Mutating a nanobody against a bacterial STAS domain-containing protein

The target is a STAS domain-containing protein from bacteria: MPTIFCVLGKQGSTMSIDTLALGSEISIRNIQPLYQKLLELLHRVDELILDAGELHKVDTAGAQLLYLFALSCDKRGLKLSWQQAQPAFIAQLTRLGIRIPTLDSDFEKETLNEDNPRS

The starting nanobody, numbered sequentially like the target, is: EVQLVESGGGLVQPGGSLTLSCAASGSISSFEQLAWYRQAPGKKRELVAGIYRSGRTNYMDSVKGRFTISRDNAKNSVYLQMNSLRAEDTAVYYCAAFEDNLFGTDYWGQGTLVTVSS

Predicted complex (target, then binder):
Amino acid sequence: MPTIFCVLGKQGSTMSIDTLALGSEISIRNIQPLYQKLLELLHRVDELILDAGELHKVDTAGAQLLYLFALSCDKRGLKLSWQQAQPAFIAQLTRLGIRIPTLDSDFEKETLNEDNPRS
Amino acid sequence: EVQLVESGGGLVQPGGSLTLSCAASGSISSFEQLAWYRQAPGKKRELVAGIYRSGRTNYMDSVKGRFTISRDNAKNSVYLQMNSLRAEDTAVYYCAAFEDNLFGTDYWGQGTLVTVSS
């Protein structure tokens, strides 16, 4: 039941919430526009939802940008959350050794195989 | 380089009020966000209130309606008015300043102690 009384006002006290779709790929080739957009949102909204529903490819630069952005959100009081993070994206973060604050890997486990992942 | 110095901390009774001040050694008008943090013993440092260059403010849920952040660019100062103080507000309070970029230098004060106790 998504009844939300979040009213955008000019009086400075109203919470503002936005959603940003990350697209299919974040890499060195497209990192600069994403950086600028993230920085803009960091200053403009109180809560941001990152939609990773189409995101299936991220390189080291992309993962590091998302990590630094999440740290900045925490420091500056922007509430950051994620939706639709795909297993391929989570697996790439794991291979890169990057754990992004606010991205909870627990929801990934509910879609995973039954293998005993003993290492 | 900008130095931040907090003042106004002290011992106060529950339900009381206190005003914290943060004086900067240089201009604060160029920072994108100025903020107050606090850290209680054994807990992580947490954002209490922030104020952006635009004048937009944000507050942690537990202080909304009780605390007010403000700034005076002409005096290079940031303030935190704290009303209806509670024991859980006891902490060292820090002033912070953040540049308009993700990789920039963060500036922090040394902190001022607020104790709320009967």

Every structure and binding effect here is computed, and none is an experimental measurement.

Step 1 makes Y52R+N58D+D106S in the binder. In CDR2, Y52 rests against target H43, and both Y52 and N58 hydrogen-bond to the backbone of target R76. In CDR3, D106 forms a salt bridge with target K75. Here is what the trio does: it sharply lowers predicted affinity. No reliable pose emerges, and the blame cannot be divided among the three. The starting design remains the current lead, which changes only when a variant improves on it.

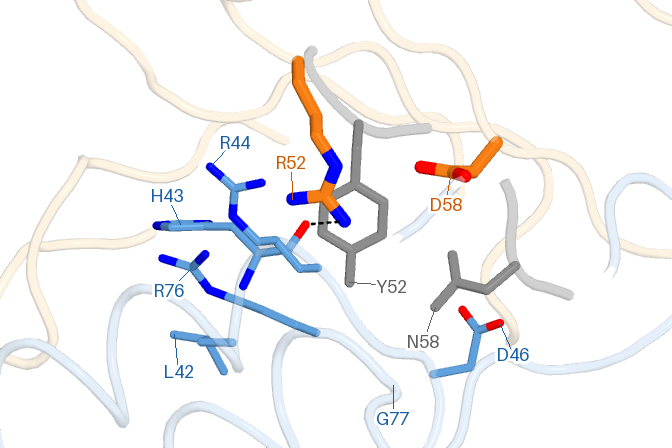
Y52R and N58D near target H43, D46 and R76, with old side chains gray, new ones orange and target residues blue. The close-ups each come from a single predicted structure, whose polar contacts are dashed; the discussion ignores those that don't recur across predictions.

Step 2 is L102T in CDR3. Binder L102 lies against target Y35, L39 and F69, and its backbone hydrogen-bonds to Y35. Swapped into the current lead, the mutation impairs predicted binding. The pose becomes uncertain, but threonine is probably too short and polar to cover this hydrophobic patch on the target's helices.

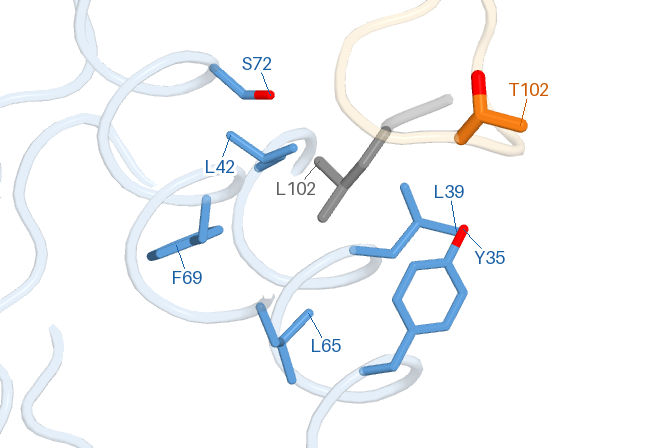
L102T beside target Y35, L39 and F69.

Step 3 is E99D, at a CDR3 residue whose backbone hydrogen-bonds to target R76. So, the variant versus the current lead: they are expected to bind about the same, and E99 stays. Aspartate keeps the bond, which likely depends little on side-chain length because the main chain makes it.

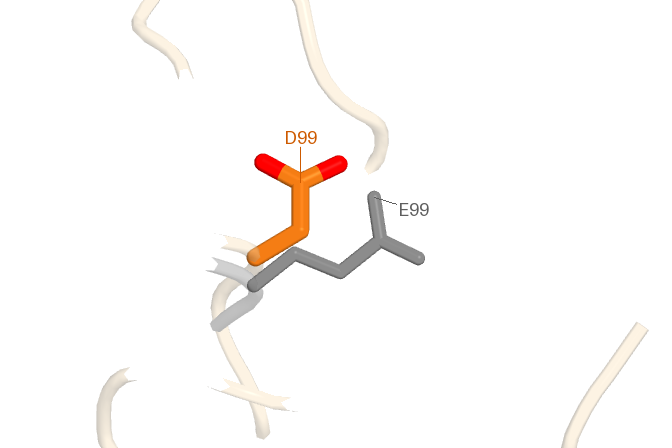
E99D, with no target residue close enough to be drawn.

Step 4 is T57G in CDR2, where threonine only grazes target G12. This mutation leaves predicted affinity about unchanged and is not kept. The binder shifts: G57 makes a backbone-to-backbone hydrogen bond with target K10, binder I51 meets target V7 and G9, and binder Y59 bonds to the backbone of target G9. New contacts need not mean a better design.

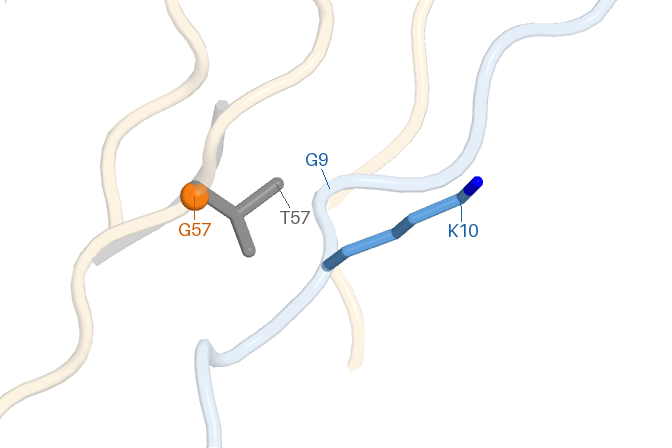
T57G near target G9 and K10, with the old binder laid onto the new pose.

Step 5 is N58S+F98W+D100K. Binder N58 bonds to the backbone of target R76, F98 leans on that same arginine, and D100 touches and hydrogen-bonds to target H43. Placed in the current lead, these mutations severely impair modelled binding. With no dependable pose, we can only suspect that the larger side chains at 98 and 100 fit poorly.

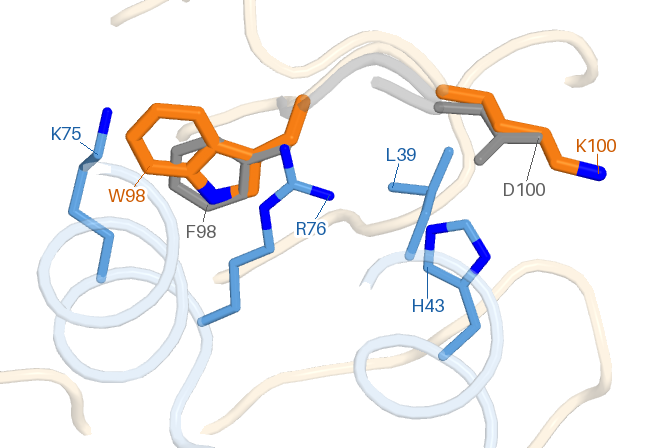
F98W and D100K near target H43, K75 and R76, with the variant laid onto the earlier design's pose.

Step 6 is L102N, replacing the leucine that covers target Y35, L39 and F69. Against the current lead, the variant is predicted to bind far more weakly. Its placement is unresolved. Asparagine is close to leucine in size but polar, so this result and L102T together suggest that the patch needs a hydrophobic partner.

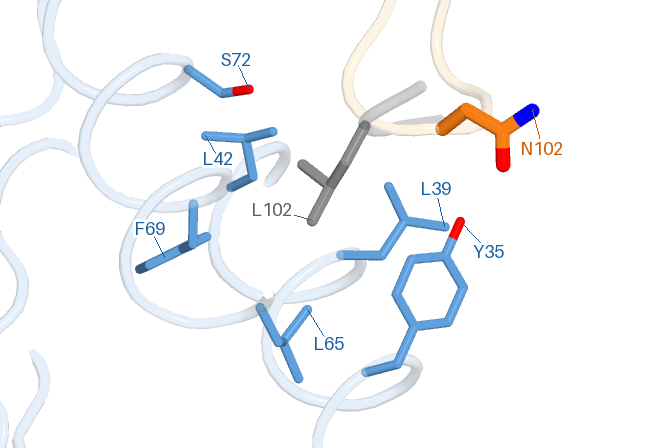
L102N beside target Y35, L39 and F69.

Step 7 is R56Q in CDR2. Binder R56 bonds to the backbone of target H43, lies along target R44 and forms a salt bridge with target D46. The mutation lowers predicted affinity. There is no trustworthy pose, but a shorter, neutral glutamine cannot pair its charge with D46, which is a plausible cause.

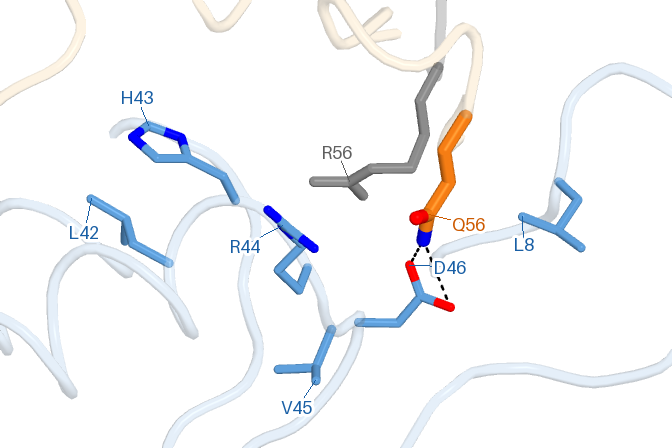
R56Q near target H43, R44 and D46.

Step 8 is E32N+F98Q+D100N. Binder E32, in CDR1, touches target H43, D100 hydrogen-bonds to that histidine, and F98 rests on target R76. Introduced together, the mutations greatly weaken computed binding. No clear pose results. Losing the aromatic ring or two negative charges beside a basic stretch of the target could matter, but the effects are not separable.

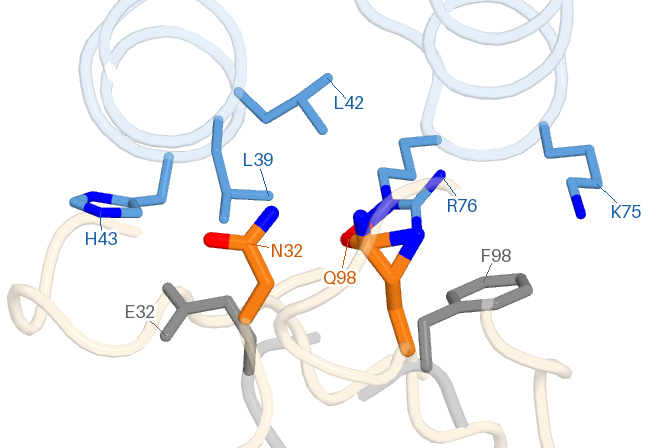
F98Q and E32N near target H43, K75 and R76.

Step 9 is F98I, at the ring that lies against target R76. Compared with the current lead, the variant is expected to bind more weakly. Its pose is uncertain. Isoleucine is also hydrophobic, so shape may be what counts: a flat ring can lie along an arginine as a branched chain cannot.

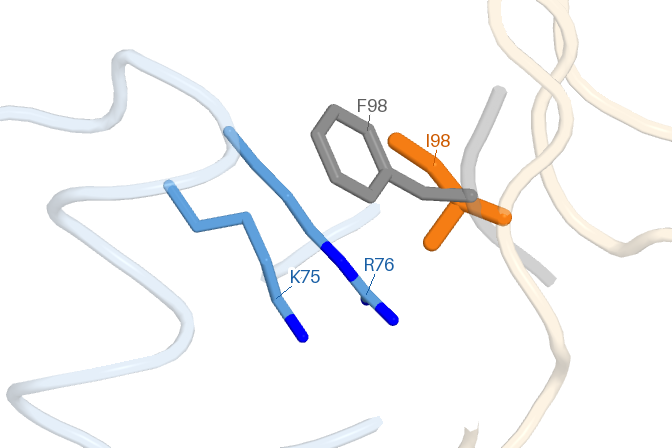
F98I beside target K75 and R76.

Step 10 is E32A+Y52E+L102N. Binder E32 and Y52 touch target H43, Y52 also bonds to the backbone of target R76, and L102 covers the hydrophobic patch. The combination lowers predicted affinity and gives no settled pose. L102N could account for the loss, though nothing in the contacts explains why it does more harm alone.

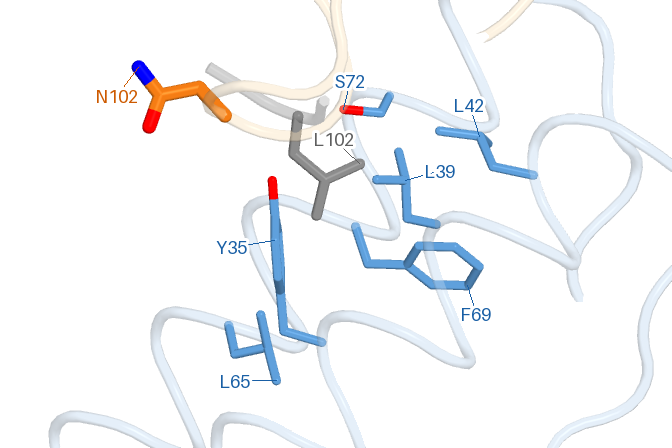
L102N among target Y35, L39, L42 and F69.

Step 11 is D100M, replacing the aspartate that touches and hydrogen-bonds to target H43. Swapped into the current lead, it strongly impairs predicted binding. The variant cannot be placed reliably. Methionine is longer and a poor hydrogen-bond partner, which suggests that this site prefers a compact polar group.

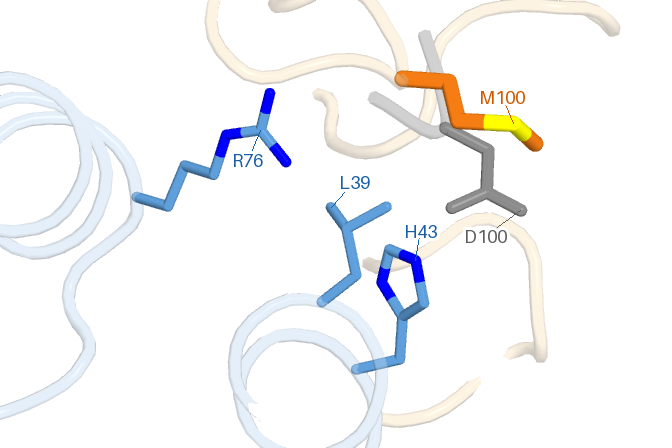
D100M near target L39, H43 and R76.

Step 12 is T57D, at the threonine that brushes target G12. The variant and the current lead are predicted to bind about equally, so T57 stays. Aspartate finds no lasting partner, while binder D100 gains a contact with target L39. Since glycine is tolerated too, position 57 seems to contribute little.

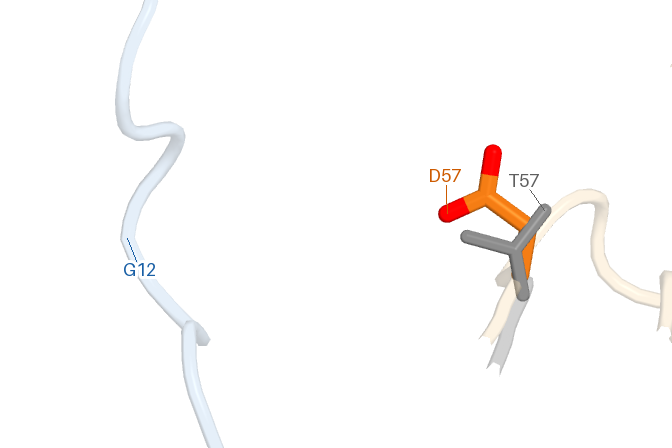
T57D near target G12.

Step 13 is Y52R alone, at the tyrosine that touches target H43 and bonds to the backbone of target R76. Here is what it does: it raises predicted affinity, and the variant becomes the current lead. Arginine still touches H43 but lacks the R76 bond. Binder R56 also loses its bond to the H43 backbone, and L102 its contact with target L39. These contacts do not explain the gain, though added positive charge near target D46 might help. Notice that step 1 conceals this useful mutation among its companions.

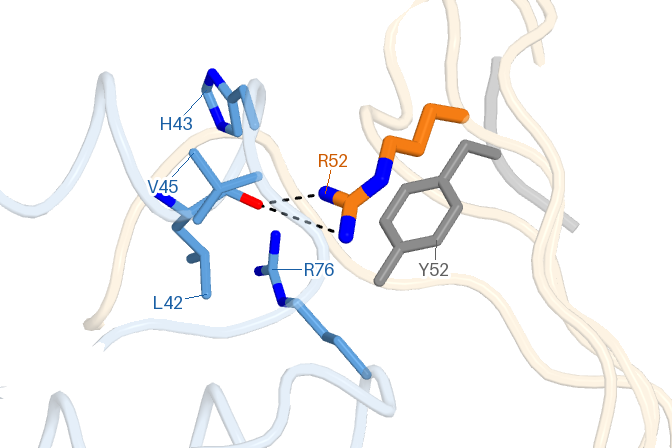
Y52R near target L42, H43 and R76.

Step 14 is Q33L in CDR1. The glutamine rests on target R76 and hydrogen-bonds to its backbone. In the current lead, the mutation impairs modelled binding and is dropped. Leucine keeps the contact without the bond, and the pose shifts. Binder N101 gains a backbone bond to R76 and L102 regains target L39, while R56 loses a bond to the backbone of target R44 and D106 stops pressing against target K75. A hydrogen bond from position 33 may help hold the binder in register.

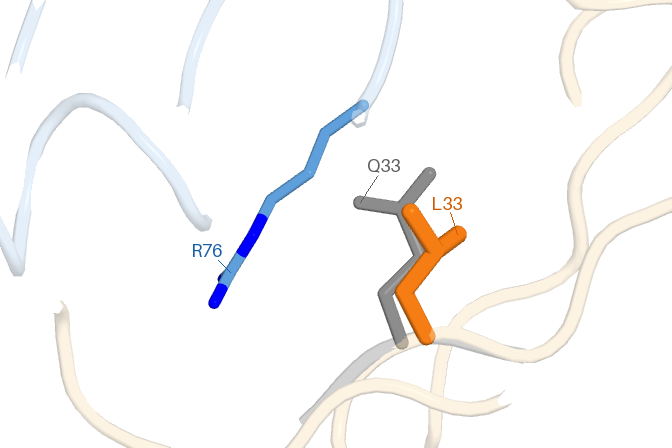
Q33L beside target R76.

Step 15 is R52K+R56D+L102I. Binder R52 touches target H43, R56 bonds to the backbone of target R44 and pairs with target D46, and L102 contacts target Y35 and F69. Against the current lead, the variant is predicted to bind more weakly. In a shifted pose, K52 touches H43 and bonds to its backbone, while D56 merely grazes target K10. I102 keeps the backbone bond to Y35 and adds target L38, L39 and L68, and binder N101 also bonds to Y35. The lost salt bridge may outweigh these gains.

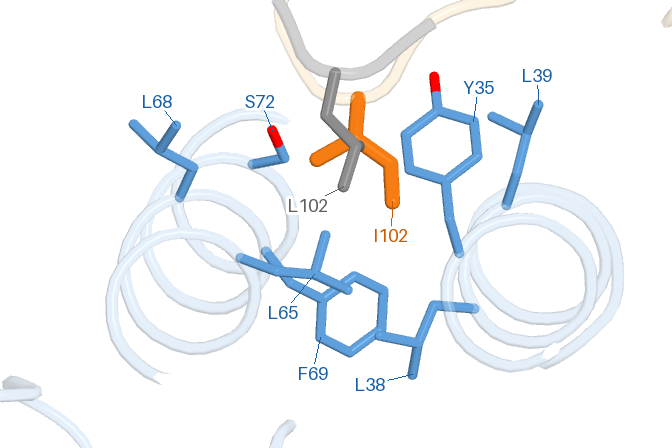
L102I among target Y35, L38, L39, L68 and F69.

Step 16 isolates R56D, replacing the arginine that holds the target's R44 backbone and D46. On its own, it lowers predicted affinity. The pose shifts again, with D56 hardly reaching target K10 and binder L102 regaining target L39. Aspartate is probably repelled by D46. Because neutral glutamine also fares worse, the positive charge itself appears valuable.

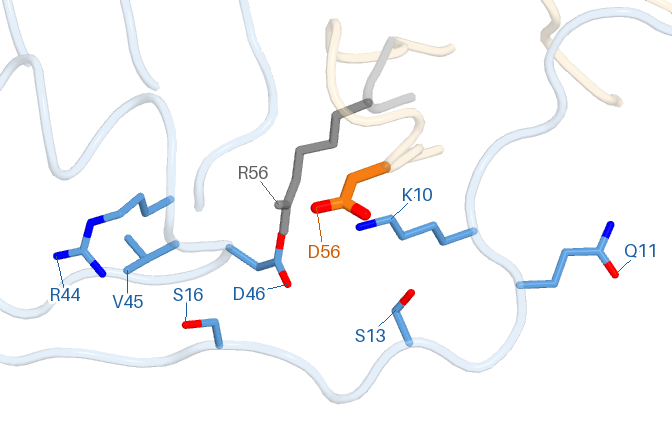
R56D near target K10, R44 and D46.

Step 17 is D100S, at the aspartate that hydrogen-bonds to target H43. Swapped into the current lead, it boosts predicted binding and is carried forward with R52. Serine bonds to H43 through both side chain and backbone, and binder L102 again reaches target L39. A small polar residue may let the loop settle closer, which also fits the result with methionine.

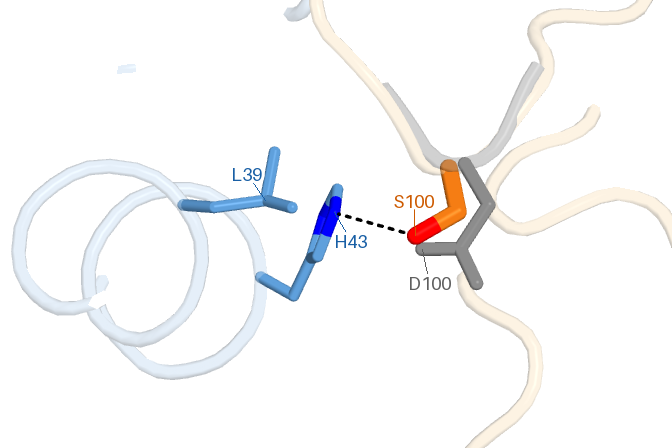
D100S beside target L39 and H43.

Step 18 is Q33T+L102F+F103P. Binder Q33 touches target R76 and bonds to its backbone, L102 covers target Y35, L39 and F69, and F103 lies on target Y35 and L68. So, the variant versus the current lead: it is predicted to bind more tightly, and all three mutations are kept. T33 touches and hydrogen-bonds to R76, and P103 touches only L68. F102 retains leucine's contacts, including the backbone bond to Y35, and extends to target L38, L42, L65, L68 and S72. Fuller packing between the helices is a likely reason, but no single mutation can be credited.

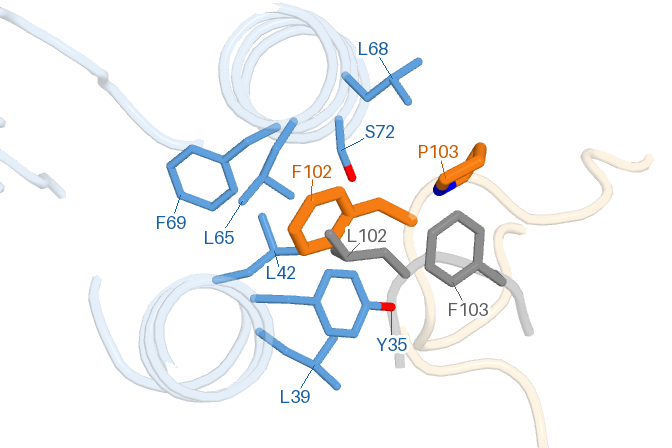
L102F and F103P among target Y35, L39, L42, L65, L68 and F69.

Step 19 is R52Y, restoring the original tyrosine where arginine now hydrogen-bonds to the backbone of target L42. The mutation sharply lowers predicted affinity, so R52 stays. Binder Y52 and N58 both bond to the backbone of target R76, but R56 loses its bond to the backbone of target R44 and F102 loses target L42. Arginine seems to anchor CDR2 at the end of the helix bearing L42, supporting the contacts around it.

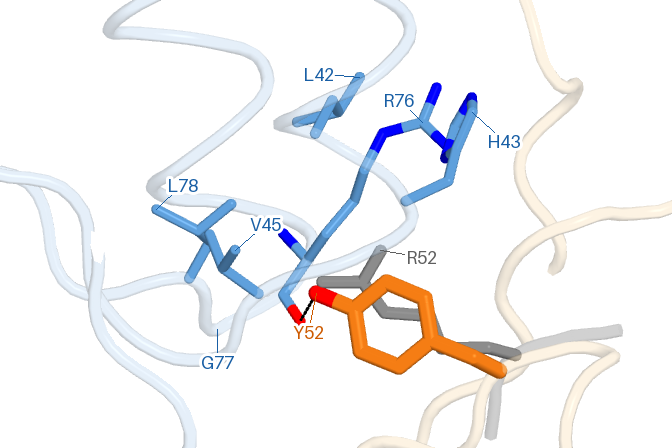
R52Y near target L42, H43 and R76.

The best design carries Q33T+Y52R+D100S+L102F+F103P. It has a confidently modelled interface and is predicted to bind far better than the start. Its sequence is: EVQLVESGGGLVQPGGSLTLSCAASGSISSFETLAWYRQAPGKKRELVAGIRRSGRTNYMDSVKGRFTISRDNAKNSVYLQMNSLRAEDTAVYYCAAFESNFPGTDYWGQGTLVTVSS

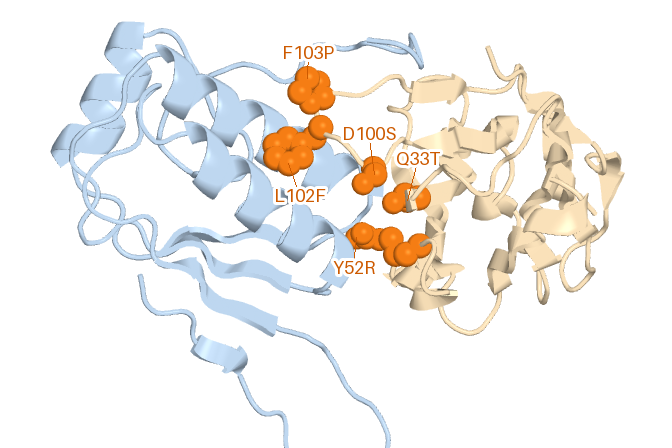
The whole final complex, with the target pale blue, the binder pale orange and the side chains that differ from the start as orange spheres.

For this target, the predictions favor a large hydrophobic residue at binder position 102, facing the patch around target Y35, L39 and F69. Phenylalanine there fares best, though it is tested only alongside T33 and P103. They also favor arginine at 52, by the backbone of target L42, and at 56, paired with target D46. Target H43 is best met by a small hydrogen-bonding residue at 100, and target R76 by phenylalanine at 98 and a polar residue at 33. Binder Y37 and D106 hold target K75, although neither is tested alone.

Binder positions 57 and 99 tolerate the substitutions tried. The predictions argue against polar residues at 102, a neutral or acidic residue at 56, a return to tyrosine at 52, methionine at 100, and branched aliphatic side chains at 33 or 98.